The starting design was a nanobody modelled against a siderophore-interacting protein from Actinomycetes, with both its CDRs and its framework in the interface.

Target: TGEPGSWLLVGDETAIPAIRRFAALIPEGTPARIVIETVSAGREVEIDAPVPVEWLHRGEAPAGSALITFLDALTADDAVGTDPFVFIAAEQSIVKPGRALLTRWGVDSANAVVKGYWKRGEAEYHAPH

Starting nanobody: EVQLVESGGGQVETGGSLRLSCQASGSISRFWYVAWFRQRPGKEREFVATISRKGGYKTYGSSVKGRFTISRDNAKSTVYLQMNSLKPEDTAVYYCYAKKRGRYSWGQGTQVTVSS

In silico complex, binder last:
């Protein structure tokens, strides 16, 4: 497969290391969107990327809730570009809305990662793969 | 180093409009993504909008989508935020933010007050 034509990187704090690695690969001038949920503004960290990070602060709301609201609001017109690479990783509840987005945008699963990295309330959860 | 100066803030009635401007020091405007953030009273700073270096890609926070429009004029090193259908909850200090890989800059902010 060729280089992605655009990038969507979405995750919570547990996904920040992976998001950093993907963000480092984004060429200057390539359309990209990076959205990260943290508990608060004090949890924001620098991401080396060519675009601003869109931080979502959940406060006391359940983990993943701000990301789910964000993902559910995206329409087909919100697609970043024509051949996006999509990375979505957070608490397990992100998987269903993440997969729904892939369907809504027509993104082939070969060009996407949608993973639950952890599950609220389960200390021994292990993500598939 | 880049410097950003916001202007166009002020007081307006609910339902009204304002246009904010962000003037960048001249040599860098076309090489930077530009965003607007805001801080409402008693709240943490939140994302409002971004615009890509050439203006072809724009994103918006969910609370302003459909009401606000970000644009840029690279010849004038200026980015605009057109704010329509303003609501009291849009009352905030609005900050301009410029970003490219390895570098960023914040403006000092401009106050917008929407009266009921």
């Amino acid at each position: 497969t060729g280089e992605p034509g655009s990038w969507l990187l979405v995750g919570d704090e547990t996904a920040i290391p992976a998001i950093r690695r993907f963000a480092a690969l984004i060429p200057e001038g390539t359309p990209a969107r990076i959205v990260i949920e943290t508990v608060s503004a004090g949890r924001e960290v620098e991401i080396d990327a060519p675009v601003p990070v869109e931080w979502l602060h959940r406060g006391e709301a359940p983990a993943g809730s701000a990301l789910i609201t964000f993902l559910d609001a995206l329409t087909a017109d919100d697609a970043v570009g024509t051949d996006p690479f999509v990375f979505i990783a957070a608490e397990q509840s992100i998987v269903k809305p993440g997969r729904a987005l892939l369907t809504r945008w027509g993104v082939d699963s070969a060009n996407a990662v949608v993973k639950g990295y952890w599950k609220r309330g389960e200390a021994e959860y292990h993500a598939p793969h | 180093e880049v410097q950003l100066v916001e202007s166009g803030g002020g007081q307006v009635e609910t339902g009204g409009s304002l246009r904010l401007s962000c003037q960048a020091s001249g040599s860098i405007s076309r090489f930077w993504y530009v965003a607007w953030f805001r801080q409402r009273p008693g709240k943490e700073r939140e994302f409002v909008a971004t615009i890509s270096r050439k203006g072809g890609y724009k994103t918006y926070g969910s609370s302003v989508k459909g009401r606000f429009t970000i644009s840029r004029d690279n010849a004038k090193s200026t980015v605009y935020l057109q704010m329509n259908s303003l609501k009291p909850e849009d009352t905030a200090v609005y900050y301009c933010y410029a970003k490219k890989r390895g570098r960023y800059s914040w403006g000092q902010g401009t106050q917008v007050t929407v009266s009921s």

Numbering is sequential along each chain rather than by an antibody scheme. All structures and binding effects here were computed, and none was measured.

The binder's Y33, A35, T50, Y97 and K99 gathered around P52, in a target loop. Salt bridges joined binder R45, R53, K65 and R101 to target E44, E28, D78 and D48, respectively. This design was the first baseline.

## Y97→R

Binder Y97, at the base of CDR3, rested against target P52. Arginine there gave a large predicted loss. No reliable pose emerged, possibly because a charged group suited the nonpolar proline ring poorly.

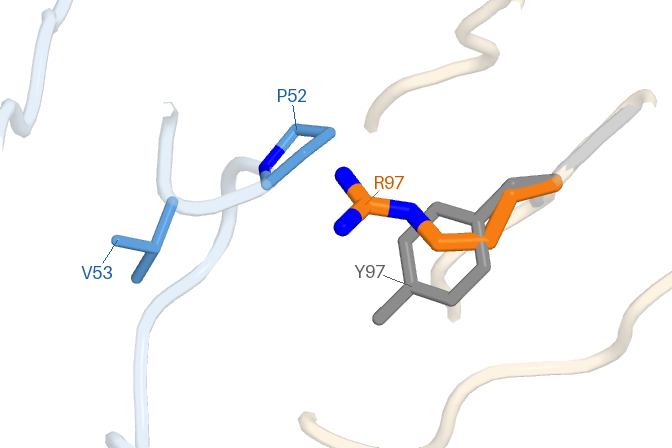
Y97→R overlaid on the earlier pose near target P52 and V53, with the old side chain gray, the new one orange and target residues blue. Each close-up shows one of several predicted models, with close polar atoms joined by dashes; the discussion ignores those that don't recur across predictions.

## Y97→L

The same tyrosine on target P52 became leucine. Predicted binding was essentially unchanged, and the baseline stayed. Leucine kept the proline contact, suggesting that a nonpolar side chain sufficed without an aromatic ring.

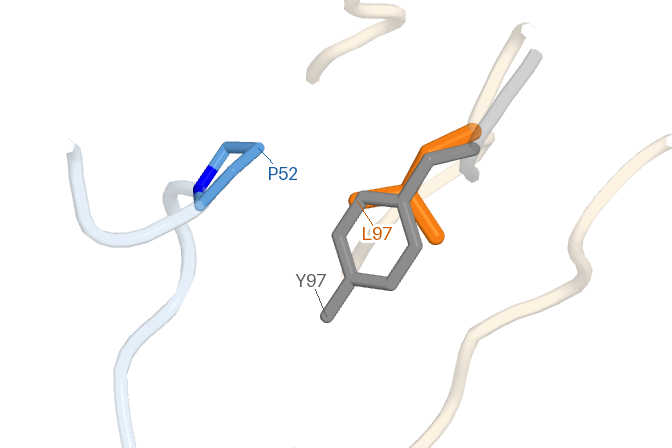
Y97→L beside target P52.

## G102→L

Binder G102, in CDR3, only grazed target D48. Replacing it with leucine was computed to be strongly unfavorable. The variant had no dependable pose to inspect, but a greasy side chain may have been a poor neighbor for the carboxylate.

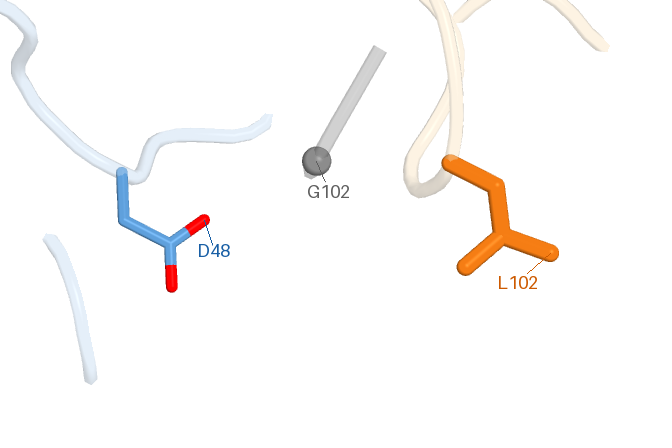
G102→L overlaid on the earlier pose near target D48.

## Y33→W

In CDR1, binder Y33 lay against target P50, V51 and P52. The tryptophan variant was predicted to bind more tightly and became the baseline. W33 covered V51 and P52, while binder R101 gained contacts with target A24 and E28. The broader ring probably fitted this nonpolar stretch better.

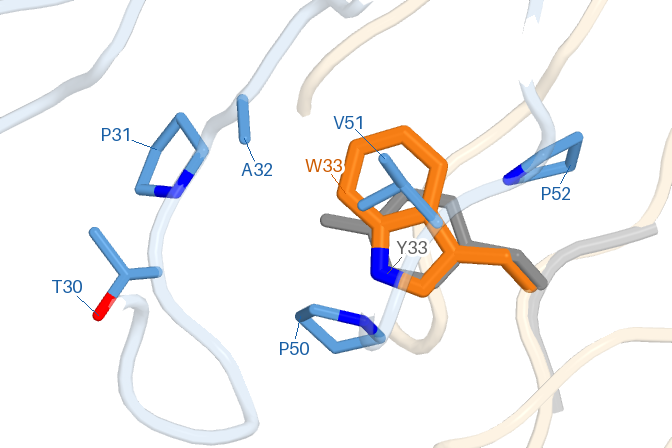
Y33→W among target T30, P31, A32, P50, V51 and P52.

## W32→E and G102→R

Binder W32, in CDR1, had no consistent target contact, and G102 just brushed target D48. Together the mutations produced a predicted gain, and both were carried forward.

The pose shifted. Binder W33 added contact with target P50 and a hydrogen bond to the A49 backbone, while binder Y97 left target P52 and binder T59 lost its hydrogen bond to target E54. R102 touched D48 only lightly, though its charge was complementary, whereas E32 sat near that same acid, a potential repulsion. Neither mutation was tried alone, so neither could take the credit.

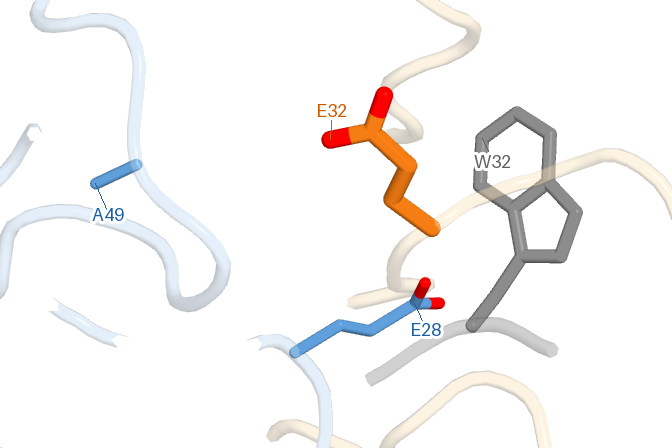
W32→E with target E28 and A49.

## R53→G and K99→L

Both binder residues formed salt bridges, R53 in CDR2 with target E28 and K99 in CDR3 with target D48. The double mutation brought a large predicted loss. The nanobody adopted a different pose, with the G53 backbone hydrogen-bonded to target T69 and L99 skimming target H57. Removing two charge pairs probably undermined the earlier arrangement, although this variant could not separate their roles.

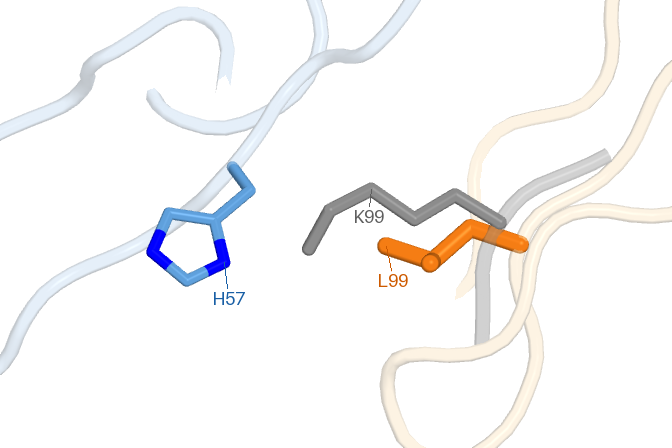
K99→L near target H57, with the old binder overlaid on the new pose.

## G55→K

Binder G55, in CDR2, made no lasting contact with the target. Lysine was computed to be favorable, and the baseline took it on. K55 itself hardly reached target G29, but neighboring K54 now lay against target E28, and binder Y57 lost a hydrogen bond to the target A32 backbone. Extra positive charge near E28 may have helped, though the contacts offered no clear explanation.

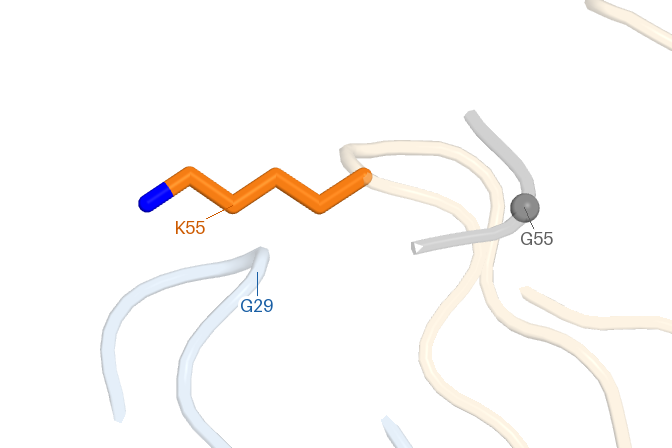
G55→K near target G29, with the old binder overlaid on the new pose.

## K54→G

Next, binder K54, the CDR2 lysine against target E28, was replaced by glycine. The prediction hardly moved, so K54 stayed. Glycine made no regular contact, which suggested that the K54 contact was dispensable and unlikely to explain the gain from K55.

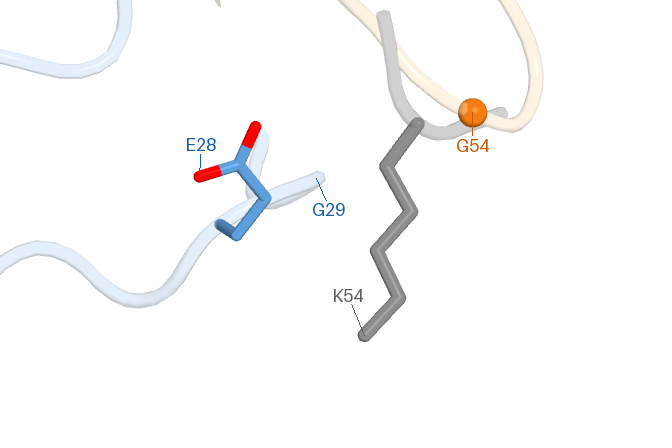
K54→G beside target E28 and G29.

## R30→E and K100→E

Neither binder R30 in CDR1 nor K100 in CDR3 engaged the target consistently. Reversing both charges was computed to be neutral, and neither mutation was kept. The glutamates also stayed clear of the target, so charge seemed to matter little this far from the interface.

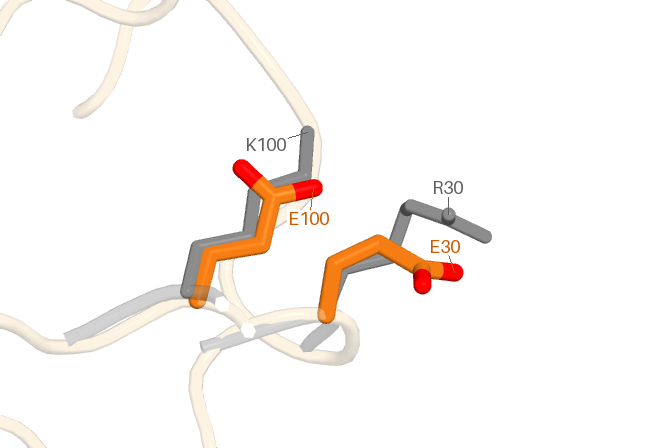
R30→E and K100→E, with no target residue close enough to draw.

## R53→N

Binder R53, salt-bridged to target E28, was now changed by itself. With asparagine, the nanobody was predicted to bind far more weakly. N53 made only glancing contact with E28, and the bridge from binder R45 to target E44 also disappeared. Asparagine lacks arginine's reach and charge, so this result, like the earlier variant containing glycine here, pointed to an important pairing with E28.

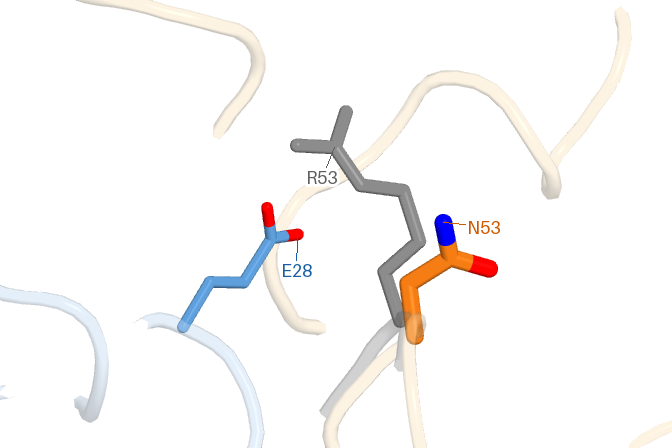
R53→N beside target E28.

## R30→E

Binder R30, which had no stable target contact, became glutamate on its own. There was no appreciable predicted gain or loss, and the baseline stood. E30 remained off the interface, making it unlikely that the earlier double reversal had hidden two opposing effects.

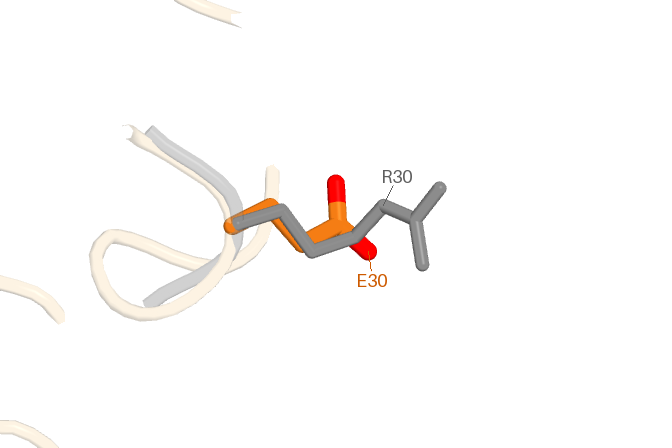
R30→E, with no target residue near enough to show.

## Y57→F

Binder Y57, in CDR2, sat against target P31 and A32. Phenylalanine left predicted binding about level and was not adopted. F57 retained both contacts and added target V80, so the tyrosine hydroxyl appeared unnecessary.

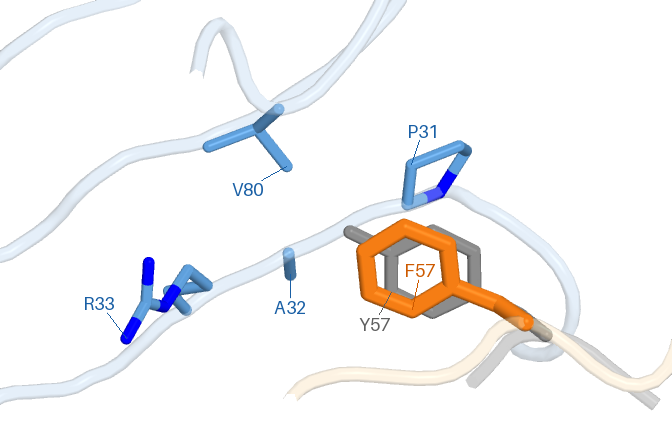
Y57→F with target P31, A32, R33 and V80.

## Y57→K

The same tyrosine on target P31 and A32 was then exchanged for lysine. A large predicted loss followed. K57 scarcely met P31, and binder R45 lost its bridge to target E44. Taken with the phenylalanine result, this suggested that the patch needed a broad nonpolar face, which a flexible, charged chain could not supply.

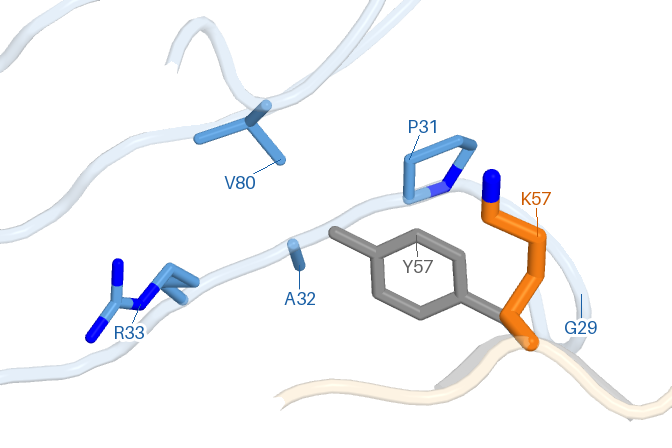
Y57→K with target G29, P31, A32, R33 and V80.

## Y104→P

Binder Y104, late in CDR3, leaned on target E46. Proline was computed to be highly unfavorable. P104 held no target contact and the pose shifted, with binder W33 giving up target A49 and P50 and meeting P31. Losing the ring, constraining the CDR3 backbone, or both could have been responsible.

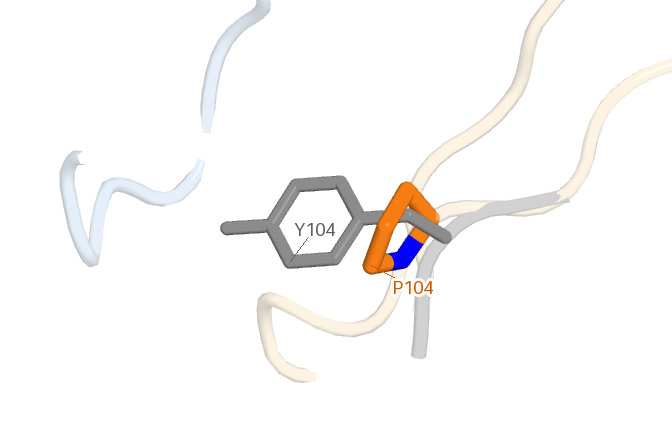
Y104→P with the old binder overlaid on the new pose and no target residue close enough to draw.

## W33→F

Binder W33 lay along target P50, V51 and P52 and hydrogen-bonded to the backbone of A49 and V51. The phenylalanine variant was predicted to bind more weakly, so tryptophan stayed. F33 kept the packing but lost the hydrogen bonds, having no counterpart to the indole NH. Tryptophan's advantage over both tyrosine and phenylalanine plausibly came from combining a larger ring with a well-placed donor.

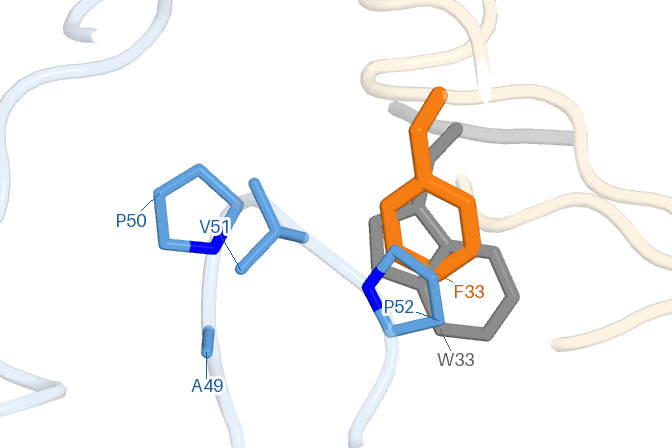
W33→F against target A49, P50, V51 and P52.

## A35→F

Binder A35, at the end of CDR1, was in marginal contact with target P52. Phenylalanine caused a large predicted loss. No convincing pose was found, perhaps because the ring crowded the space where the proline sat.

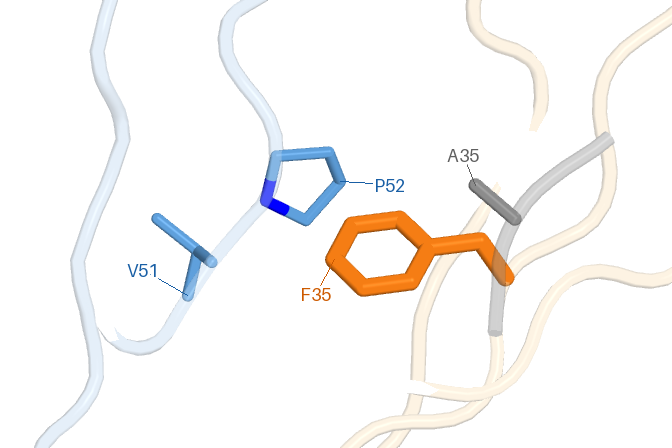
A35→F near target V51 and P52.

## What the predictions favor

The best design carried W32→E, Y33→W, G55→K and G102→R, and was predicted to bind far more tightly than the start.

Final nanobody: EVQLVESGGGQVETGGSLRLSCQASGSISRFEWVAWFRQRPGKEREFVATISRKKGYKTYGSSVKGRFTISRDNAKSTVYLQMNSLKPEDTAVYYCYAKKRRRYSWGQGTQVTVSS

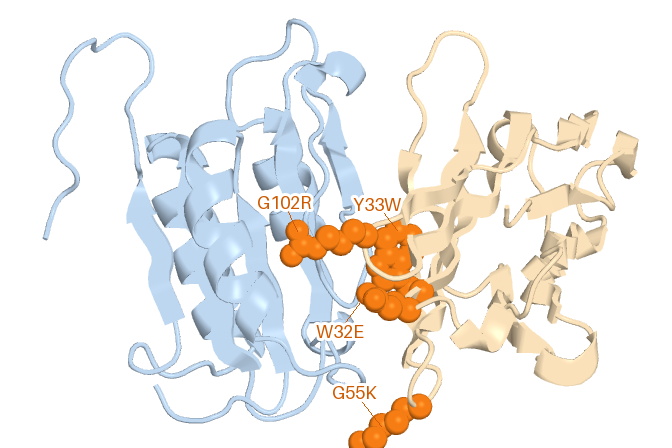
The final complex, with the target pale blue, the binder pale orange and side chains that differ from the start as orange spheres.

The predictions favor a binder that covers the target's A49–P52 loop with tryptophan at position 33, supplying both packing and backbone hydrogen bonds. They also favor an aromatic ring at binder 57 against target P31 and A32, a small side chain at 35, and keeping tyrosine at 104 against target E46.

Around this core, the target's acids appear to want basic partners, most clearly binder R53 for E28. In the final model, binder K99 and R102 both bridged to target D48, and framework R45 and K65 paired with target E44 and D78, although these pairings were not tested individually. Lysine at binder 55 was favored despite little direct contact, while positions 30, 54 and 100 tolerated the changes tried.

The predictions argue against removing the binder's charge at 53, and against lysine at 57, arginine at 97, leucine at 102, proline at 104 or a bulky ring at 35.